# Fitting a nanobody to a PfkB kinase domain

How can a binder cover greasy side chains while still satisfying the polar groups scattered among them? That is the problem posed by this carbohydrate kinase PfkB domain-containing protein from Bacteroidales. The site mixes strands bearing aliphatic and aromatic residues with exposed backbone, an aspartate and polar helix residues. The binder is a 126-residue nanobody, numbered sequentially rather than by an antibody scheme. All structures and changes in binding here come from computation, not experiment.

Target: MRRIYTLGETVLDIIFRDNLPVAANPGGSMLNASVTLGRLGAPVYFISEFGNDQVGNMSNKFLCSNGVNTDFCHRYDNGKSAIALAFLDEHQNASYSFYKLYPEKRLNIDIPLITKDDMLMFGSYYGISAEIRDTVLKLLNLAKNQDH

Starting nanobody: EVQLVESGGGLVQPGGSLRLSCAASGRAFSRLSVAWFRQAPGQEREFVAGILWRRGVKLYADSVRGRFTNSRDNSKNTLYLQMNSLRAEDTAVYYCAASSINSLYEVMDLDEYDYWGQGTLVTVSS

Computed backbone of the complex, before any changes:
Amino acid sequence: MRRIYTLGETVLDIIFRDNLPVAANPGGSMLNASVTLGRLGAPVYFISEFGNDQVGNMSNKFLCSNGVNTDFCHRYDNGKSAIALAFLDEHQNASYSFYKLYPEKRLNIDIPLITKDDMLMFGSYYGISAEIRDTVLKLLNLAKNQDH
Amino acid sequence: EVQLVESGGGLVQPGGSLRLSCAASGRAFSRLSVAWFRQAPGQEREFVAGILWRRGVKLYADSVRGRFTNSRDNSKNTLYLQMNSLRAEDTAVYYCAASSINSLYEVMDLDEYDYWGQGTLVTVSS
Repeated sequence: MRRIYTLGETVLDIIFRDNLPVAANPGGSMLNASVTLGRLGAPVYFISEFGNDQVGNMSNKFLCSNGVNTDFCHRYDNGKSAIALAFLDEHQNASYSFYKLYPEKRLNIDIPLITKDDMLMFGSYYGISAEIRDTVLKLLNLAKNQDH
Repeated sequence: EVQLVESGGGLVQPGGSLRLSCAASGRAFSRLSVAWFRQAPGQEREFVAGILWRRGVKLYADSVRGRFTNSRDNSKNTLYLQMNSLRAEDTAVYYCAASSINSLYEVMDLDEYDYWGQGTLVTVSS
């Protein structure tokens, strides 16, 4: 009945210690919120983007296995899934780098029909970035027009 | 519910040191990423140092790297910021912040933090 739409960036965190990988976890504030809602059995639909590559497959599998609907996650072929590398020293201080190779056309999805009973959640940075702003505006305009 | 209270601010000469504390109350402190932000008059609040709760990964702003050391004691629910080699430009109100975020790129983003302390003033002046 009531759908919860979340909108956010997805970045895979890869952690190294002593030159060996020790963890790889999909990250993002709205990704984490989506997983929490999915674990609670809520009808959560995550709006995001990641590559049609192994990193994107990891993120998609993680979301789905936690009850999150990924029908509105753009799987792009002309880019690479975003990753963050962190190299820890013995004091847990990180040397880190972000690698993002997004396609020219961002969030290329069929815009979901958002009704008045639905909820839309998003963080301010990703949702207001120049590259994503037009899609967010379309979502908000559709939500206003479906006020019944 | 988490409440954060900073302490340890004060007046110090350039080159001096201060140690800030942030006492947290509420549950699950060990599952919160924590950070220090600061705000000088007329400036936007900026990231200083943070600790990601998962695996304890520590991050620092370039302007403080090597001079400031961030640490946490989960048994005391306390976050510490040791500030050495202080400069006039370190003058600011320092804020403690906490959130359930667990990603590297978000720990530096002030908009990702749900809980904030009231701040403690640090003045570096001769």

Mutations are always in the binder, and each trial builds on the best design so far.

## The CDR3 loop and its surroundings

Problem 1. What is the predicted effect of S103R on binding?

Solution. Negative, and strongly so. In CDR3, S103 rests against the target's G27, whereas the arginine variant has no reliable pose. A serine lying so close to the target's backbone probably leaves no room for a long, charged replacement.

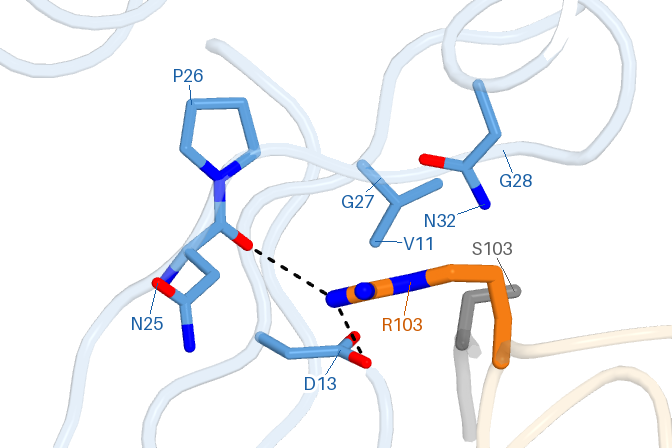
S103R near the target's G27, G28 and N32, with the old side chain gray, the new one orange and target residues blue. These views use one predicted model apiece and draw its polar contacts as dashes; the description keeps to bonds found in a majority of the models.

Problem 2. Would L104R make a stronger or a weaker candidate?

Solution. Much weaker, the prediction suggests. L104 hydrogen-bonds through its backbone to the target's D13 and nestles against D13, I15, A84 and A86. With arginine, no dependable complex emerges. Despite the nearby aspartate, this largely nonpolar spot seems a poor home for a charge.

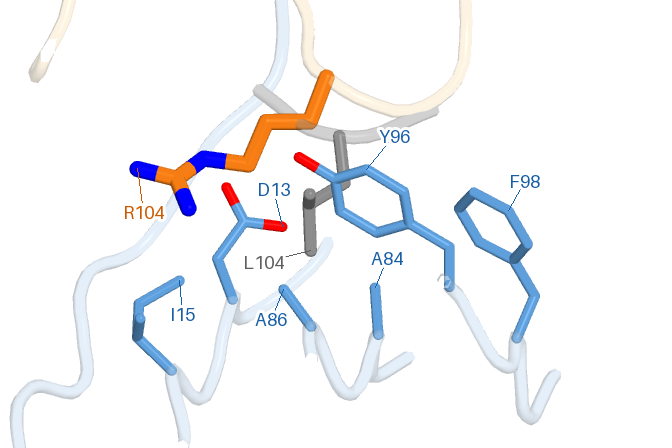
L104R among the target's D13, I15, A84 and A86.

Problem 3. True or false: V57A+S103G changes predicted binding very little.

Solution. False; it deteriorates sharply. V57, in CDR2, leans on the target's L88, and S103 on its G27. Trimming both leaves the binder's placement uncertain. Alanine offers less nonpolar surface, while glycine drops a hydroxyl and loosens the loop, so either could be responsible.

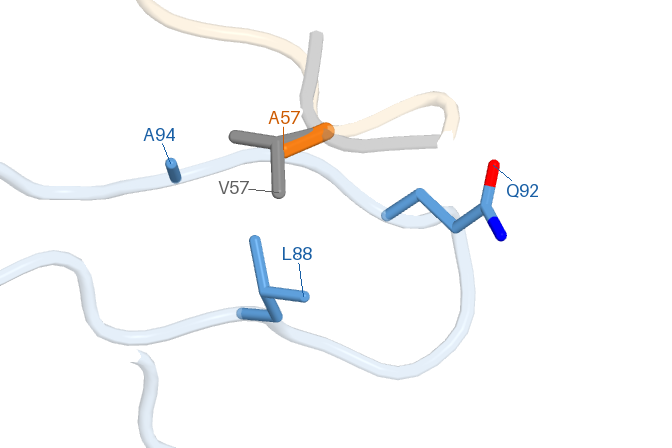
V57A beside the target's L88, Q92 and A94.

Problem 4. A colleague thinks N102A binds more poorly than the best design so far. Does the prediction agree?

Solution. Yes, by a wide margin. N102, in CDR3, hydrogen-bonds to N32 on a target helix. Alanine's methyl group cannot do that, and the variant finds no convincing pose. The amide may secure the loop at this stage, through that bond or by supporting its shape.

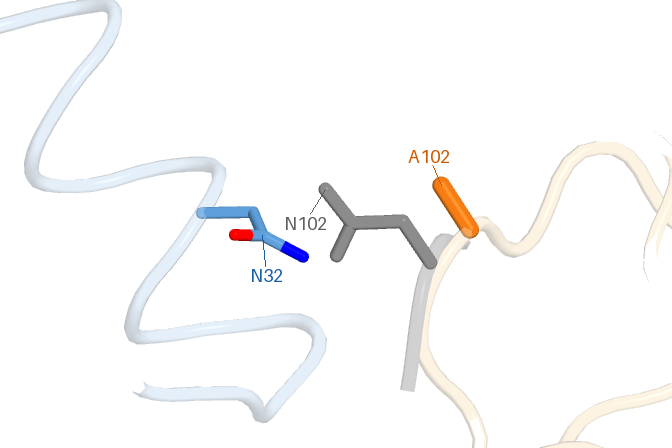
N102A opposite the target's N32.

## CDR2 and the strand-facing part of CDR3

Problem 5. How does R55K+L59I affect modelled binding?

Solution. Negatively, to a large degree. In CDR2, R55 touches the target's A23 and bonds through its backbone to Q92, while L59 lies on the target's Y96. Both swaps preserve chemical character, yet the pose becomes unreliable. Shape may matter here, but the contacts do not reveal which mutation hurts.

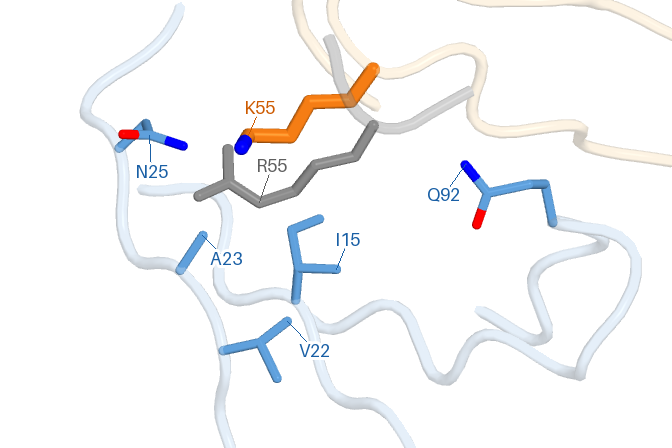
R55K near the target's A23, N25 and Q92.

Problem 6. Is R55K+L104M a stronger or a weaker candidate?

Solution. Weaker, going by the computation. No trustworthy pose shows whether R55's contacts with the target's A23 and Q92 survive, or those of L104 around A84 and A86. Methionine is nonpolar but more flexible than leucine and might fit less snugly, though the lysine could equally be at fault.

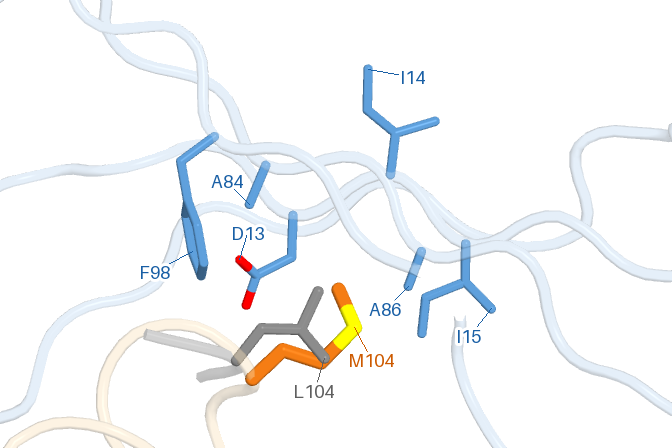
L104M among the target's D13, I15, A84 and A86.

Problem 7. True or false: G56H+L104K leaves expected binding about the same.

Solution. False; it falls steeply. G56, in CDR2, only grazes the target's Q92, while L104 sits against several strand residues. The variant cannot be placed with confidence. Lysine plausibly repeats arginine's difficulty at 104, although histidine could also strain a backbone suited to glycine.

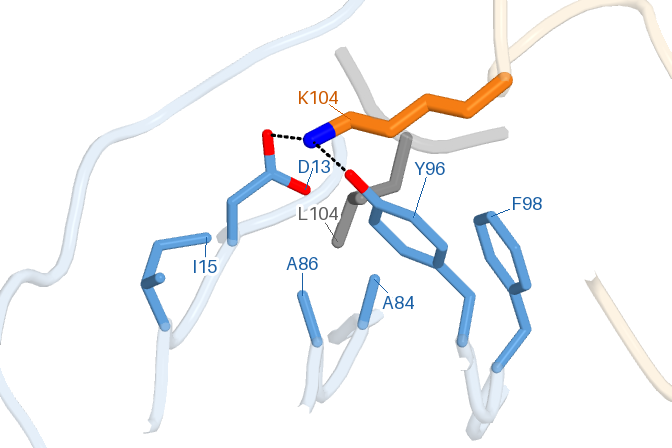
L104K facing the target's D13, I15, A86 and F98.

## The nonpolar patches

Problem 8. My colleague expects Y105I+D111F to bind more poorly than the best design so far. Is that the prediction?

Solution. No, it is predicted to bind more strongly, and both CDR3 mutations are kept. Y105 touches the target's V11, G28 and F98 and hydrogen-bonds to the backbone of E9; isoleucine retains just V11 and F98. D111 merely brushes the target's S124, whereas phenylalanine settles on the helix residues Y125 and I128.

Elsewhere, L104 reaches the target's F98, D109 bonds to its Y125 backbone, and E112 meets its S124. Covering more hydrophobic surface may outweigh the lost hydrogen bond, but neither mutation is tested alone.

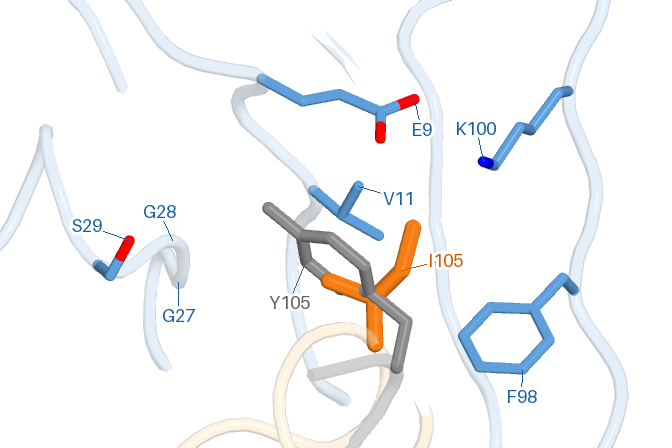
Y105I near the target's E9, V11, G28 and F98.

Problem 9. What, is the computed effect of V57I+M108I?

Solution. Positive, so the pair is carried forward. With one extra carbon, I57 keeps valine's contact with the target's L88 and extends to I15. In CDR3, I108 covers the target's Y96 and F98 as methionine does. S103 also gains a hydrogen bond to the target's G28 backbone, and E106 one to its N32. Branched, less flexible side chains may fit these strands better, though the credit cannot be divided.

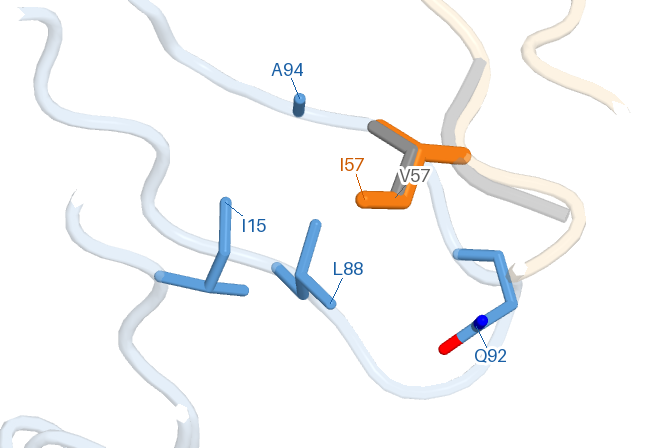
V57I beside the target's I15 and L88.

Problem 10. Would I57N+L104G be a stronger or a weaker candidate?

Solution. Far weaker, the model indicates. I57 covers the target's I15 and L88, and L104 now lies against its D13, A84, A86 and F98. The variant yields no credible pose. Making one side chain polar and deleting the other probably uncovers two nonpolar patches at once.

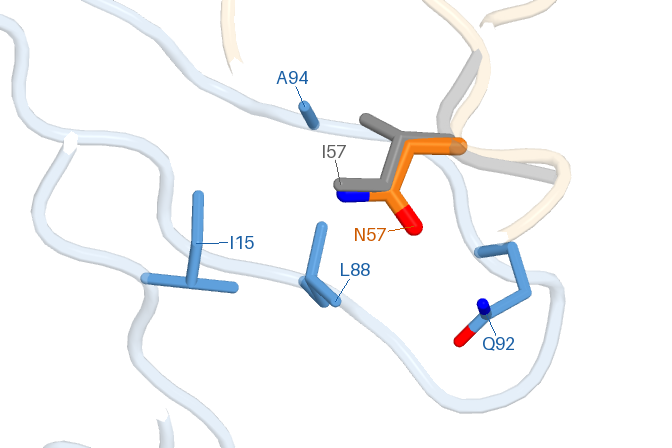
I57N near the target's I15 and L88, with the variant laid onto the earlier design's pose.

Problem 11. True or false: I57Y+K58V makes little difference to predicted binding.

Solution. False; it declines. Tyrosine keeps isoleucine's contacts with the target's I15 and L88 and adds Q92. Its CDR2 neighbour V58 preserves lysine's backbone-to-backbone bonds with the target's Q92 and A94, but rests on N93 instead of Q92.

The binder's F47, L59 and R65 gain contacts with the target's Y96, A94 and S95, respectively. However, Y60 loses a backbone hydrogen bond to Y96, and E106 its bond to the S29 backbone. The pair may shift the binder enough to trade well-aligned bonds for less useful packing.

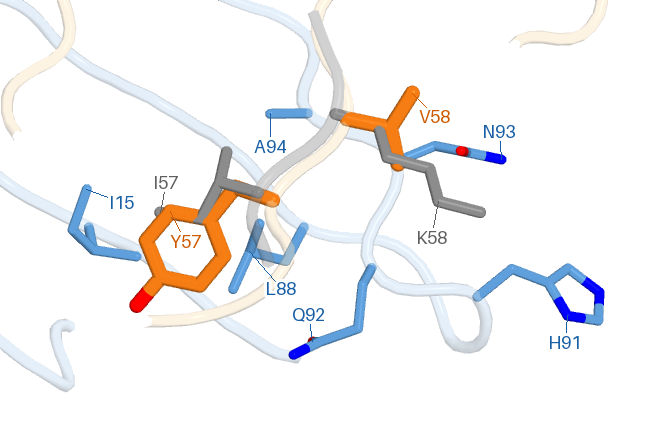
I57Y+K58V beside the target's I15, L88, Q92, N93 and A94.

## The polar contacts and their neighbours

Problem 12. A colleague suspects that S103L+E106D binds more poorly than the best design so far. Do the calculations support this?

Solution. Yes, they predict much poorer binding. S103 touches the target's G27 and bonds to the G28 backbone. E106, also in CDR3, lies on the target's G28 and S29 and bonds to N32 and the S29 backbone. The variant's pose is unresolved. Leucine adds bulk without a hydroxyl and aspartate shortens the acid's reach; this trial cannot separate the two.

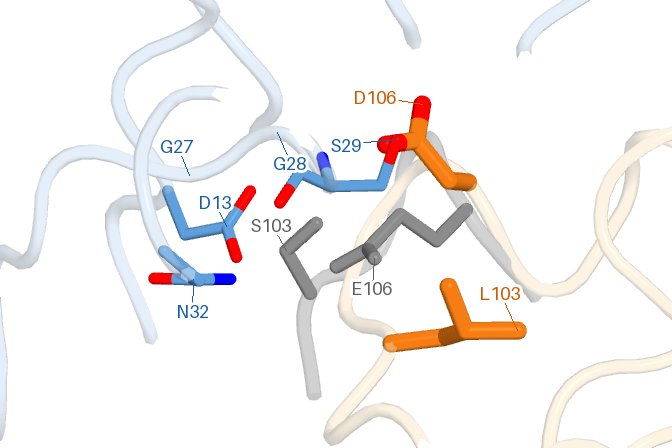
S103L+E106D near the target's G27, G28, S29 and N32, with the variant laid onto the earlier design's pose.

Problem 13. What does R55V do to expected binding?

Solution. Weakens it. Valine keeps arginine's backbone hydrogen bond to the target's Q92, but the framework residue Y60 loses its backbone bond to the target's Y96. Arginine may help position CDR2 indirectly, since the local contacts do not explain the decline.

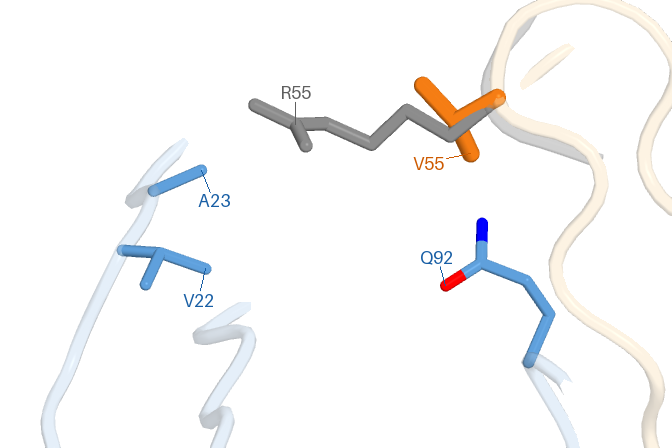
R55V near the target's V22, A23 and Q92.

Problem 14. Is L59F+L104E a stronger or a weaker candidate?

Solution. Considerably weaker, as modelled. L59 rests on the target's Y96 and L104 in the hollow beside its D13, but the variant has no secure pose. Glutamate would bring a negative charge next to that aspartate and into nonpolar surroundings. The larger ring at 59 may contribute too.

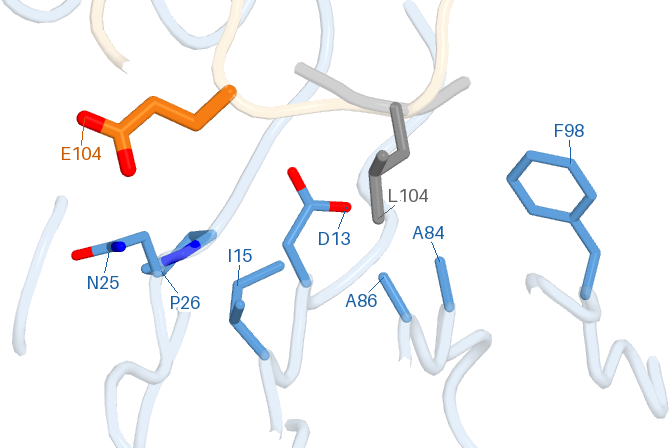
L104E among the target's D13, A84, A86 and F98, with the variant laid onto the earlier design's pose.

Problem 15. True or false: E106D alone changes predicted binding very little.

Solution. False; it improves, and the mutation is kept. Aspartate retains glutamate's packing on the target's G28 and S29 and its bond to the S29 backbone. It gives up the target's N32, which now bonds to the binder's S103. The shorter acid may hold the same backbone with less flexibility while making room for serine. This points to S103L as the likely problem in trial 12.

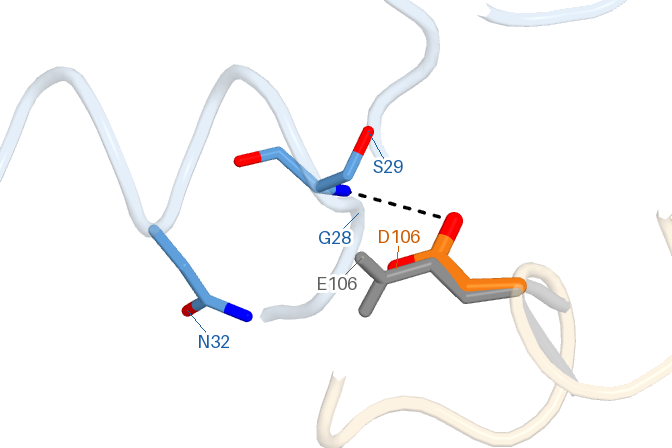
E106D beside the target's G28, S29 and N32.

## What this target wants

The best design overall carries V57I+Y105I+E106D+M108I+D111F. It is predicted to bind far better than the starting nanobody, with a confidently modelled interface.

Final nanobody: EVQLVESGGGLVQPGGSLRLSCAASGRAFSRLSVAWFRQAPGQEREFVAGILWRRGIKLYADSVRGRFTNSRDNSKNTLYLQMNSLRAEDTAVYYCAASSINSLIDVIDLFEYDYWGQGTLVTVSS

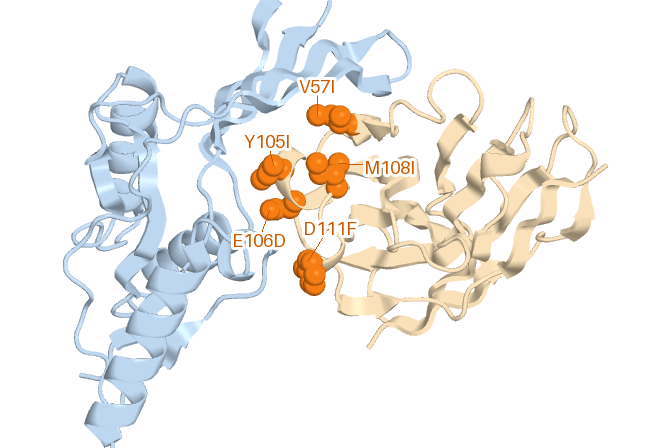
The whole final complex, with the target pale blue, the binder pale orange and the side chains that differ from the start as orange spheres.

The predictions favor branched aliphatic side chains on the target's strands: L104 against A84, A86 and F98, I105 on V11 and F98, I108 on Y96 and F98, and I57 on I15 and L88. F111 extends this cover to the target's Y125 and I128. The three isoleucines and the phenylalanine arrive in pairs, so their individual worth is uncertain.

Along the target's G27, G28, S29 and N32, the predictions favor short polar residues, S103 and D106. N102 is worth retaining, as alanine there fares badly in the starting design, although its bond to N32 is absent from the final model. In CDR2, they favor keeping R55 and L59, with K58 pairing its backbone to the target's Q92 and A94.

They argue against charge at binder position 104, bulk at 103, and valine at 55. Less directly, because the evidence comes from paired mutations, they discourage glycine at 103 or 104 and a smaller, polar or aromatic residue at 57.